The target is a NUDIX hydrolase from Bacillota, possibly a single domain of it: MKKAKLNELKSYIEELKIIKKELLQEDNGFLNIESFRCTLNNGNSMKREKILKGGLNKSACIVMPILDDAKTILVVQPRLSTSEGVSVELPAGYVEQNEKPVTAALRELREETGYVPNKMVYLDKFYQDQACGVSSYNYGFVALNCKKKFNQELDESEYLKYFECDLDDAYELTQLGYINDIQSKYVMMCAKKYLKK

The starting binder is a nanobody, numbered sequentially along its chain: DVQLQESGGGSVQAGGSLTLSCTASGLDYENYITGWYRQAPGKERELIATILPDGPTEYKDSVQGRFIITRDNTGDNTKSTVTLQMNRLKPEDTAVYYCNTFDGETLEETWGQGTRVTVSS

Modelled complex:
Amino acid sequence: MKKAKLNELKSYIEELKIIKKELLQEDNGFLNIESFRCTLNNGNSMKREKILKGGLNKSACIVMPILDDAKTILVVQPRLSTSEGVSVELPAGYVEQNEKPVTAALRELREETGYVPNKMVYLDKFYQDQACGVSSYNYGFVALNCKKKFNQELDESEYLKYFECDLDDAYELTQLGYINDIQSKYVMMCAKKYLKK
Amino acid sequence: DVQLQESGGGSVQAGGSLTLSCTASGLDYENYITGWYRQAPGKERELIATILPDGPTEYKDSVQGRFIITRDNTGDNTKSTVTLQMNRLKPEDTAVYYCNTFDGETLEETWGQGTRVTVSS
């Protein structure tokens, strides 16, 4: 990108920032919702909501496991937000207090599937859906040379199954609509350059 | 082996600033996730700042806006230095500060020896 175009973009970014936020209301549940009066750089105001995941606006990690025989592992679990009440996704979970994202990714992979990799590669940090007010970052990883070393370790509030499949099949599932979780699809797309037969 | 050299600790009056440095030997920052932890007397060690391989940062709420983590990879990439700039220091920031790295290639964590920061009122 040419420097002049980047500087033009940076100028728009600075102009269009919200410059003040005033907390008006909180609604607390499994999702915490905060309402703000926001002051814009042109002096106008707007009311907007933020959704704070995991009680304390926790970040999440999403990890694509790659096995030595060109396979991966998906998880199937209940999701209230889907029409069918179920979702097919990559292993994922919240980053806990005092935990680095990579540590959370290793932990969630082990707990949900029992697999441990030889190598972890950070892919990207991204927002899930900022237009709908989701305010925490997610972190994507690929886990290479995964081997099963443990049993699945779910707490009593969790109910999920892991599903081992060929890599080609997993990517096809994204095209067939079985994997329609954007975070899983995005991480799978980012991971493609690390796939080797 | 990755080795970490920490520096920059010391004593300062409340409202002052300090800069901590953490230098890693044998550069390979593409797969290192680096963080600063601190441990106050009688407290648990807490993660206060993280920098990802591509540069994005995260902060604990108690230091957000006062502390700045940065990474500088020099020259032929023989060293990687991660810096924690601590501004508007408070007595409750008194702690031993530890640099920590996670190597995605080996899945190993490396900890610095710790550097003491004392903030007097």
């Amino acid at each position: 990108m040419k420097k002049a175009k980047l500087n033009e973009l940076k100028s728009y970014i600075e102009e269009l920032k919200i410059i003040k936020k005033e907390l008006l209301q909180e609604d607390n549940g499994f999702l915490n919702i905060e309402s703000f009066r926001c002051t814009l750089n042109n002096g106008n105001s707007m009311k907007r909501e933020k959704i704070l995941k995991g009680g304390l606006n926790k970040s999440a990690c999403i990890v694509m496991p790659i096995l030595d025989d060109a396979k991966t592992i998906l998880v199937v679990q209940p999701r209230l937000s889907t029409s069918e009440g179920v979702s097919v996704e990559l292993p994922a979970g919240y980053v806990e207090q005092n935990e680095k994202p990579v540590t959370a990714a290793l932990r969630e992979l082990r707990e949900e599937t029992g697999y441990v990799p030889n190598k972890m590669v950070y892919l990207d940090k991204f927002y899930q859906d900022q237009a709908c007010g989701v305010s925490s970052y997610n972190y994507g990883f690929v886990a290479l040379n995964c081997k099963k070393k443990f049993n699945q370790e779910l707490d009593e509030s969790e109910y999920l199954k892991y599903f081992e499949c060929d890599l080609d099949d997993a990517y096809e599932l994204t095209q067939l609509g079985y994997i329609n979780d954007i975070q899983s699809k995005y991480v799978m797309m980012c991971a493609k350059k690390y796939l080797k037969k | 082996d990755v080795q970490l050299q920490e520096s920059g600790g010391g004593s300062v009056q409340a409202g002052g600033s300090l800069t901590l440095s953490c230098t890693a030997s044998g550069l390979d920052y593409e797969n290192y996730i680096t963080g600063w932890y601190r441990q106050a007397p009688g407290k648990e060690r807490e993660l206060i700042a993280t920098i990802l391989p591509d540069g994005p940062t995260e902060y604990k709420d108690s230091v957000q806006g006062r502390f700045i983590i940065t990474r500088d990879n020099t020259g032929d990439n023989t060293k990687s230095t991660v810096t924690l700039q601590m501004n508007r220091l408070k007595p409750e920031d008194t702690a031993v500060y530890y640099c920590n790295t996670f190597d995605g290639e080996t899945l190993e964590e490396t900890w610095g020896q710790g550097t003491r920061v004392t903030v007097s009122s």

Every structure here is modelled, and every binding outcome is a prediction drawn from those models rather than a measurement.

## Candidate 1

In the starting binder, the first reference, Pro53 in CDR2 rests against target Tyr122, and Phe102 in CDR3 against target Val102 and Leu106. What do Pro53Trp and Phe102Val do to the predicted strength of the complex?

They weaken it greatly, and no reliable binding arrangement emerges. Losing proline's rigidity or phenylalanine's cover of the target helix could be responsible. Neither mutation is kept.

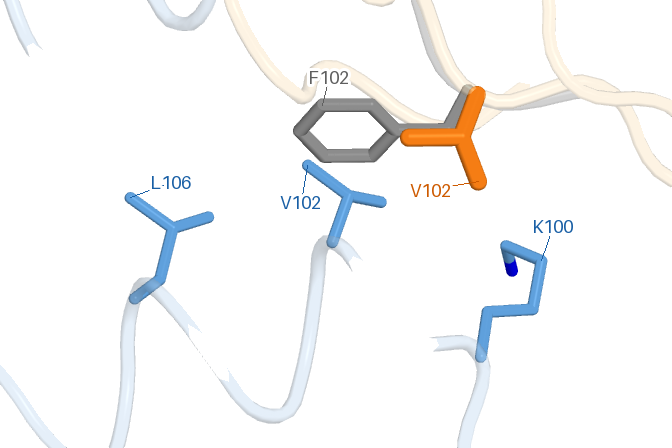
Phe102Val is overlaid on the reference pose near target Lys100, Val102 and Leu106, with the old side chain gray, the new one orange and target residues blue. Throughout, dashed lines are the polar contacts of just the one model drawn; a bond that most other predictions lack is treated as absent in the text.

## Candidate 2

Binder Pro53 touches target Tyr122, while Leu107 in CDR3 lies along the target strand from Pro117 to Met120. Following Pro53Lys and Leu107Thr, how does the binder compare with the reference?

It is predicted to bind far worse and is dropped. Its placement on the target is uncertain, but both mutations add polarity where nonpolar packing may be needed.

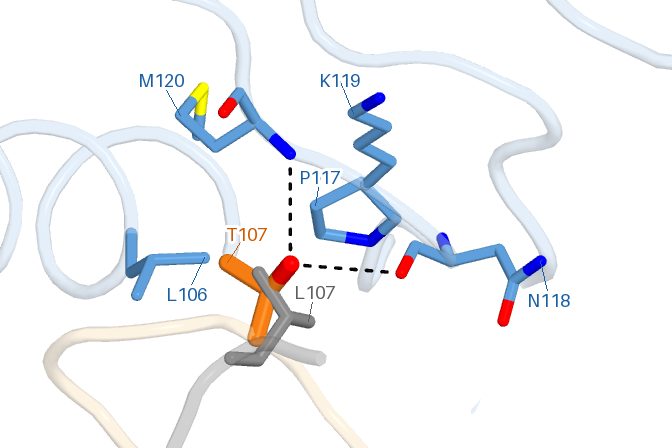
Leu107Thr is shown beside target Leu106 and Pro117 through Met120.

## Candidate 3

Gly104 in the binder's CDR3 makes a backbone-to-backbone hydrogen bond with target Met120. How does Gly104Leu look for binding?

Unremarkable: predicted binding is about the same, so the reference stays. Leucine preserves the bond, which needs no side chain, and adds packing against target Val102 and Met120. Binder Tyr37 and Phe102 also reach target Lys100, but binder Asn31 and Leu52 let go of target Met120 and Lys125, respectively. The gains and losses may cancel.

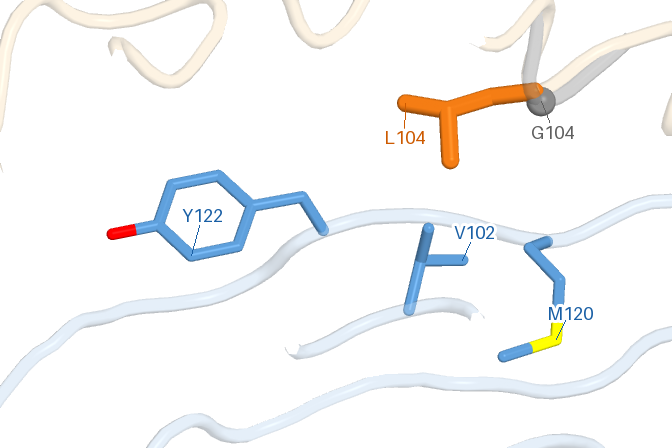
Gly104Leu appears with target Val102, Met120 and Tyr122.

## Candidate 4

Thr50 in the binder's CDR2 has no lasting contact with the target. What does Thr50Leu do to the strength of the modelled complex?

It strengthens it, and this candidate becomes the reference. Leu50 settles against target Lys100 and Pro101. The longer, nonpolar side chain probably fills space that threonine leaves empty, and it suits both the proline ring and the hydrocarbon stem of lysine.

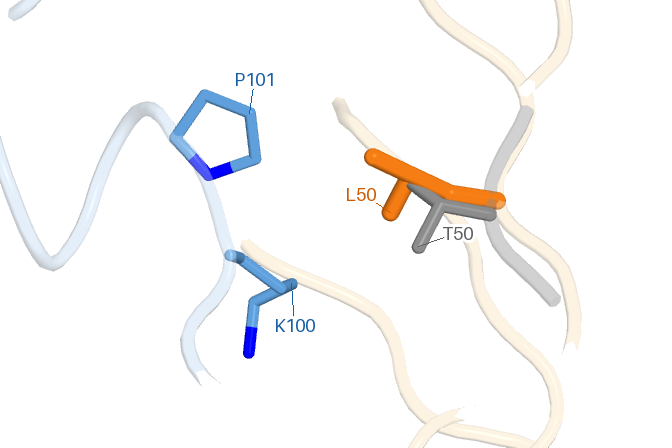
Thr50Leu is drawn beside target Lys100 and Pro101.

## Candidate 5

In the binder's CDR3, Glu105 leans on target Lys119 and forms a salt bridge with it, while Leu107 covers target Pro117 through Met120. After Glu105Phe and Leu107Asp, how does binding compare with the reference?

It is predicted to be much worse, with no dependable pose, and the pair is discarded. Phenylalanine cannot make the salt bridge, and aspartate may be costly to pull out of water into a packed site.

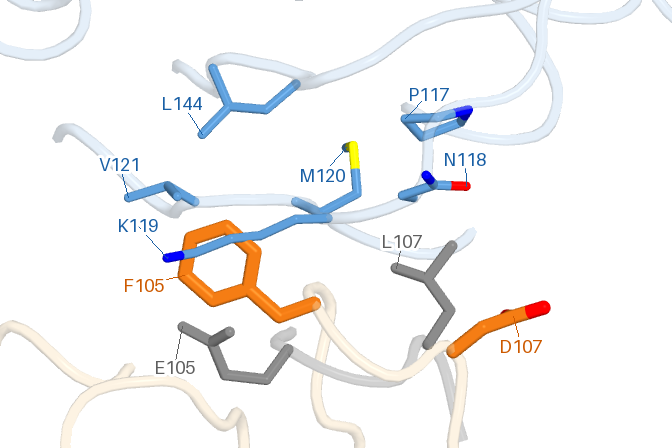
Glu105Phe and Leu107Asp are overlaid on the reference pose near target Pro117 through Val121.

## Candidate 6

Asn31 in the binder's CDR1 hydrogen-bonds to the backbone of target Met120, on the strand that binder Leu107 covers. How do Asn31Ser and Leu107Asp look for binding?

Poor: predicted binding deteriorates sharply, and the reference stands. No convincing complex forms in the model. Leu107Asp is shared with the previous candidate, which casts suspicion on a charge here, though the shorter serine may also miss its hydrogen bond.

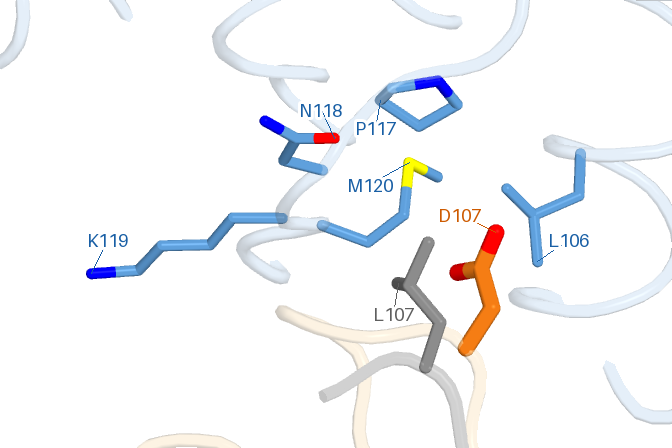
Leu107Asp is overlaid on the reference pose beside target Leu106 and Pro117 through Met120.

## Candidate 7

Binder Leu107 contacts target Pro117 through Met120, and Glu109, also in CDR3, forms a salt bridge with target Lys100. What do Leu107Val and Glu109Asp do to the predicted strength of the complex?

They strengthen it, and both enter the reference. Val107 touches target Leu106, Asn118 and Lys119, Asp109 keeps the salt bridge, and binder Phe102 gains contact with target Met120. Shorter side chains of the same chemical kind may let the loop fit more closely, though neither mutation can be credited alone.

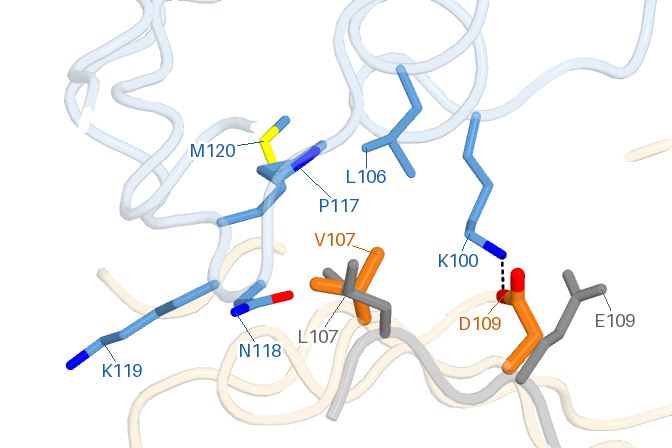
Leu107Val and Glu109Asp appear with target Lys100, Leu106 and Pro117 through Met120.

## Candidate 8

Leu52 in the binder's CDR2 sits among target Tyr122, Lys125 and Tyr139, and its neighbor Pro53 also touches Tyr122. Following Leu52Asn and Pro53Gly, how does the binder compare with the reference?

It is expected to bind far worse and is set aside. The model gives it no trustworthy position. Asparagine may suit the aromatic surface poorly, and glycine may loosen the loop.

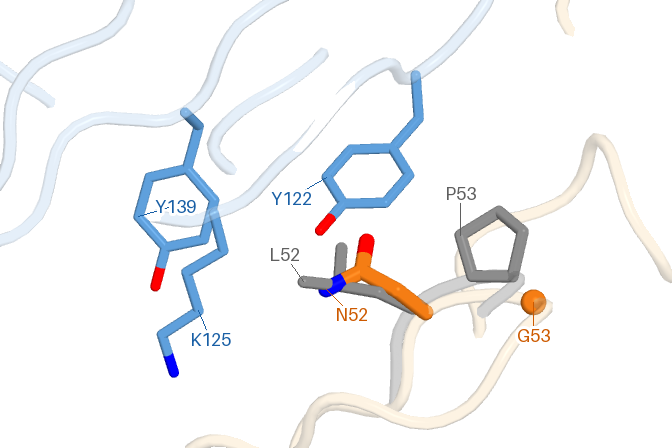
Leu52Asn and Pro53Gly are overlaid on the reference pose near target Tyr122, Lys125 and Tyr139.

## Candidate 9

Binder Leu52 touches target Tyr122, Lys125 and Tyr139. Binder Asp54 rests against and hydrogen-bonds to Tyr122, close to the like charge of target Asp124. How do Leu52Trp and Asp54Val look for binding?

Poor: computed binding falls steeply, the pose is unresolved, and neither is kept. Tryptophan may crowd the site, and valine gives up a hydrogen bond, perhaps outweighing any relief from charge repulsion.

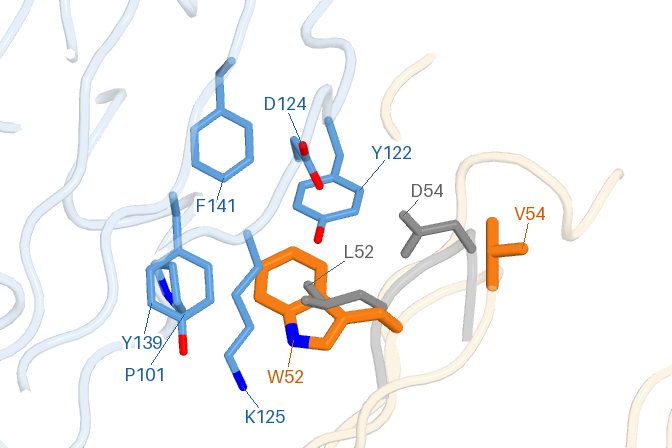
Leu52Trp and Asp54Val are shown among target Tyr122, Asp124, Lys125 and Tyr139.

## Candidate 10

Binder Pro53 and Asp54 both meet target Tyr122, the aspartate adding a hydrogen bond. What do Pro53Phe and Asp54Trp do to the strength of the modelled complex?

They weaken it severely, so the reference is unchanged. There is no reliable structure to inspect, but adjacent large rings may be more than this part of CDR2 can accommodate.

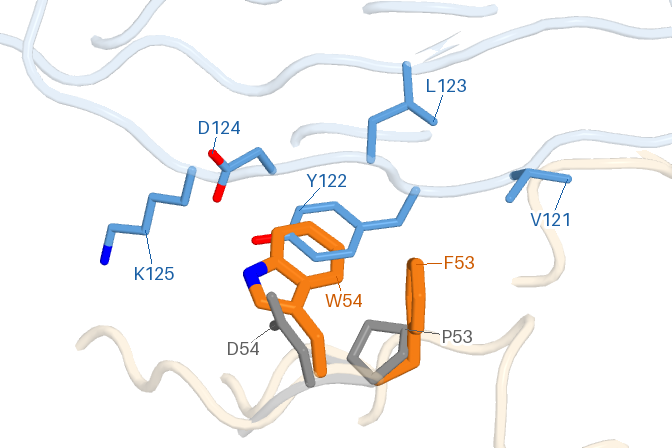
Pro53Phe and Asp54Trp are overlaid on the reference pose along target Val121 through Lys125.

## Candidate 11

Binder Val107 contacts target Leu106, Asn118 and Lys119, and binder Asp109 pairs with target Lys100. With Val107Gly and Asp109Gly, how does the binder compare with the reference?

It is predicted to bind far worse and is rejected. It adopts a different pose, in which Gly107 only grazes target Lys147 and Lys149 and Gly109 has no consistent partner. Removing these side chains probably costs CDR3 both anchoring and stiffness.

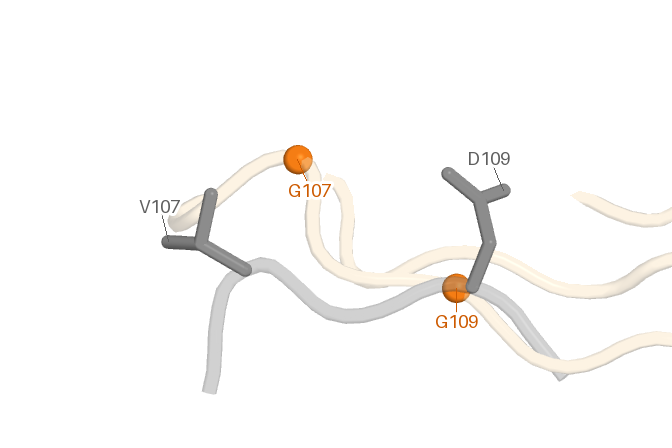
Val107Gly and Asp109Gly are shown with the reference overlaid on the candidate's pose, with no target residue near enough to draw.

## Candidate 12

Binder Glu105 and Asp109 form salt bridges with target Lys119 and Lys100, respectively. How do Glu105Arg and Asp109Tyr look for binding?

Poor: predicted binding is much weaker, no clear docking arrangement appears, and both are dropped. A likely cause is lost charge pairing, since arginine would face another positive charge and tyrosine is neutral.

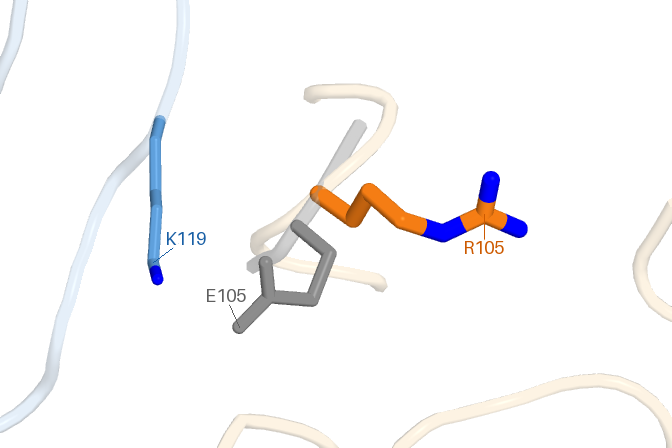
Glu105Arg is overlaid on the reference pose beside target Lys119.

## Candidate 13

Ile33 in the binder's CDR1 touches target Val102, while binder Leu52 meets target Tyr122, Lys125 and Tyr139. What do Ile33Val and Leu52Glu do to the predicted strength of the complex?

They weaken it greatly and are not carried forward. The binder cannot be placed with confidence. Valine may fall short of the helix, and glutamate may sit badly by the tyrosine rings despite the nearby lysine.

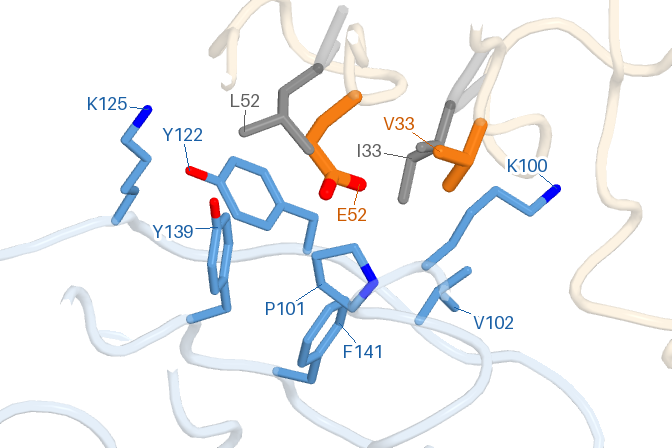
Ile33Val and Leu52Glu appear with target Val102, Tyr122, Lys125 and Tyr139.

## Candidate 14

Binder Ile33 rests on target Val102, and binder Gly104 shares a backbone hydrogen bond with target Met120. Following Ile33Phe and Gly104Leu, how does the binder compare with the reference?

It is predicted to bind better and becomes the reference. Phe33 spans target Pro101, Val102, Tyr122 and Phe141, while Leu104 keeps the backbone bond and nestles against Met120. Binder Tyr37 and Phe102 gain contact with target Lys100. In exchange, binder Asn31 and Phe102 release target Met120, and binder Thr57 loses its backbone bond to target Lys125.

Gly104Leu alone makes little difference in candidate 3, which suggests that the ring filling a hydrophobic patch drives the gain. That comparison uses an earlier reference, however, so a joint effect remains possible.

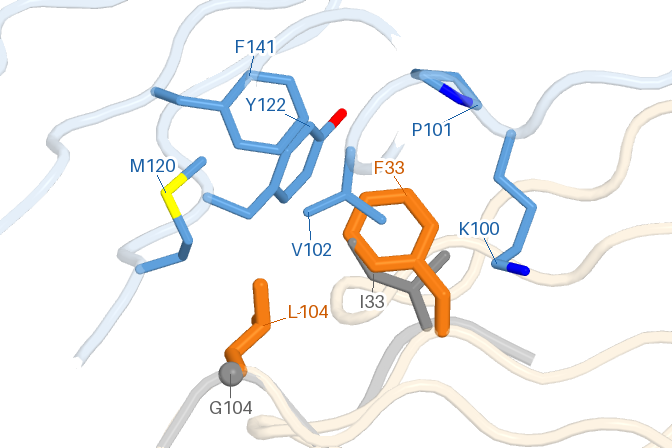
Ile33Phe and Gly104Leu are shown with target Pro101, Val102, Met120, Tyr122 and Phe141.

## Candidate 15

Binder Glu105 lies against target Lys119 and pairs with its charge, while binder Asp109 pairs with target Lys100. How do Glu105Asp and Asp109Ile look for binding?

Poor: modelled binding deteriorates greatly, and the reference holds. Asp105 retains the salt bridge but not the packing, and Ile109 finds no steady partner. Target Lys100 also loses binder Tyr37 and Phe102, though it gains backbone hydrogen bonds involving binder Phe33 and Asn100. These apparently cannot make up for the lost charge pairing and packing.

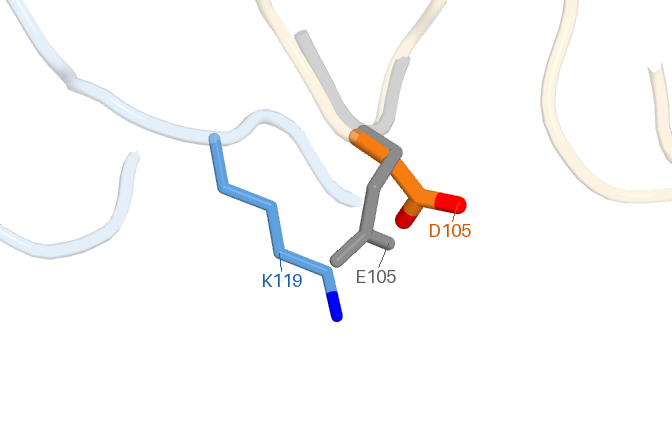
Glu105Asp is drawn beside target Lys119.

## Candidate 16

Binder Asp54 now merely lies near the like-charged target Asp124, while binder Phe102 covers target Lys100, Val102 and Leu106. What do Asp54Ala and Phe102Leu do to the computed strength of the complex?

They weaken it sharply, and neither is retained. Ala54 makes no lasting contact, Leu102 no longer reaches target Leu106, and binder Tyr37 loses its hydrogen bond to target Lys100. Reduced cover of the helix is a plausible cause, though a cost from alanine cannot be excluded.

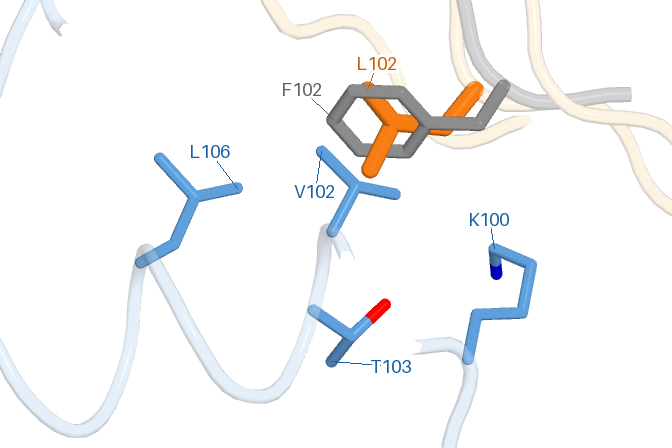
Phe102Leu appears with target Lys100, Val102, Thr103 and Leu106.

## Candidate 17

Binder Pro53 touches target Tyr122. Glu58, also in CDR2, forms a salt bridge with target Lys125 and meets target Tyr139 through packing and a hydrogen bond. After Pro53Val and Glu58Trp, how does binding compare with the reference?

It is predicted to be far worse, without a settled pose, so the reference remains. Tryptophan cannot reproduce glutamate's charge pairing, and valine may alter the loop's shape.

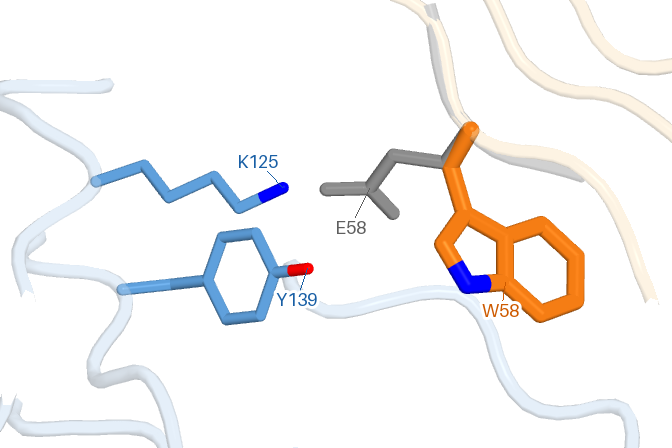
Glu58Trp is overlaid on the reference pose near target Lys125 and Tyr139.

## Candidate 18

Binder Phe33 sits among target Pro101, Val102, Tyr122 and Phe141, with binder Pro53 also against Tyr122. How do Phe33Tyr and Pro53Val look for binding?

Poor: predicted binding drops steeply, no credible arrangement is found, and the pair is discarded. Tyrosine's hydroxyl may lack a partner in the hydrophobic patch, or the loss of proline may be enough on its own.

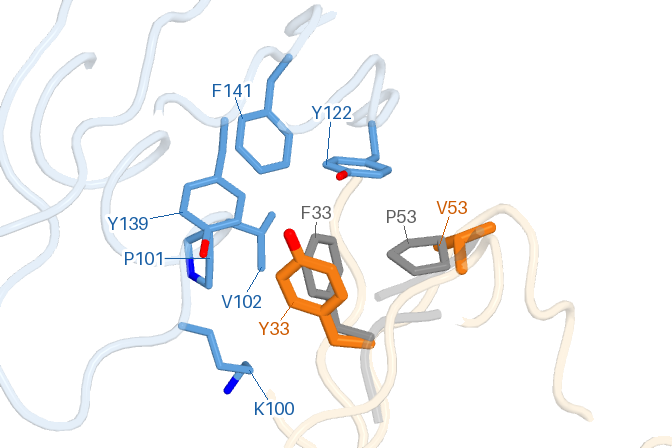
Phe33Tyr and Pro53Val are overlaid on the reference pose among target Pro101, Val102, Tyr122 and Phe141.

## The resulting design

The best design is candidate 14, carrying Ile33Phe, Thr50Leu, Gly104Leu, Leu107Val and Glu109Asp: DVQLQESGGGSVQAGGSLTLSCTASGLDYENYFTGWYRQAPGKERELIALILPDGPTEYKDSVQGRFIITRDNTGDNTKSTVTLQMNRLKPEDTAVYYCNTFDLETVEDTWGQGTRVTVSS

It is predicted to bind far better than the starting nanobody, and its interface is modelled with confidence.

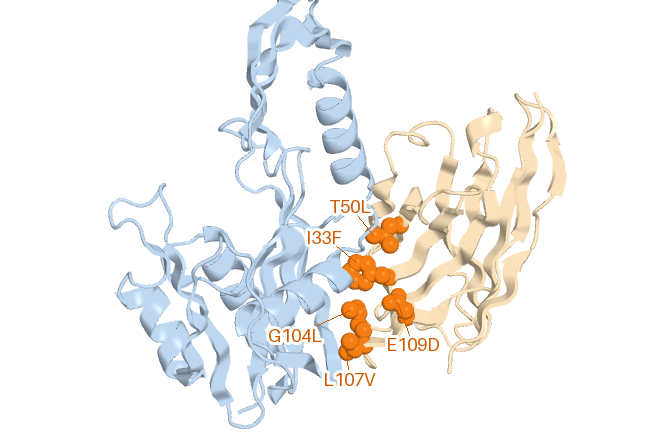
The whole final complex shows the target in pale blue and the binder in pale orange, with side chains that differ from the start as orange spheres.

## What the predictions favor

Against target Pro101, Val102, Leu106 and their neighbors, the predictions favor well-fitted nonpolar side chains: phenylalanine at binder positions 33 and 102, leucine at 50 and a compact valine at 107. Binder position 104 bonds to the backbone of target Met120 with either glycine or leucine. In CDR2, Leu52 and Pro53 suit the surface around target Tyr122 and Tyr139.

They also favor acidic partners for the target's lysines: binder Glu58 for Lys125, Glu105 for Lys119 and Asp109 for Lys100. Binder Tyr37 and Asn100 add hydrogen bonds to target Lys100, while the binder's framework residues Leu47 and Lys60 hold target Asn98.

The changes to avoid are removing those acids, shrinking binder Phe102, replacing binder Pro53, adding bulky rings at binder positions 52 to 54, and putting polar side chains at 52 or 107. Each warning comes from paired mutations, so the cost of any single change remains an inference.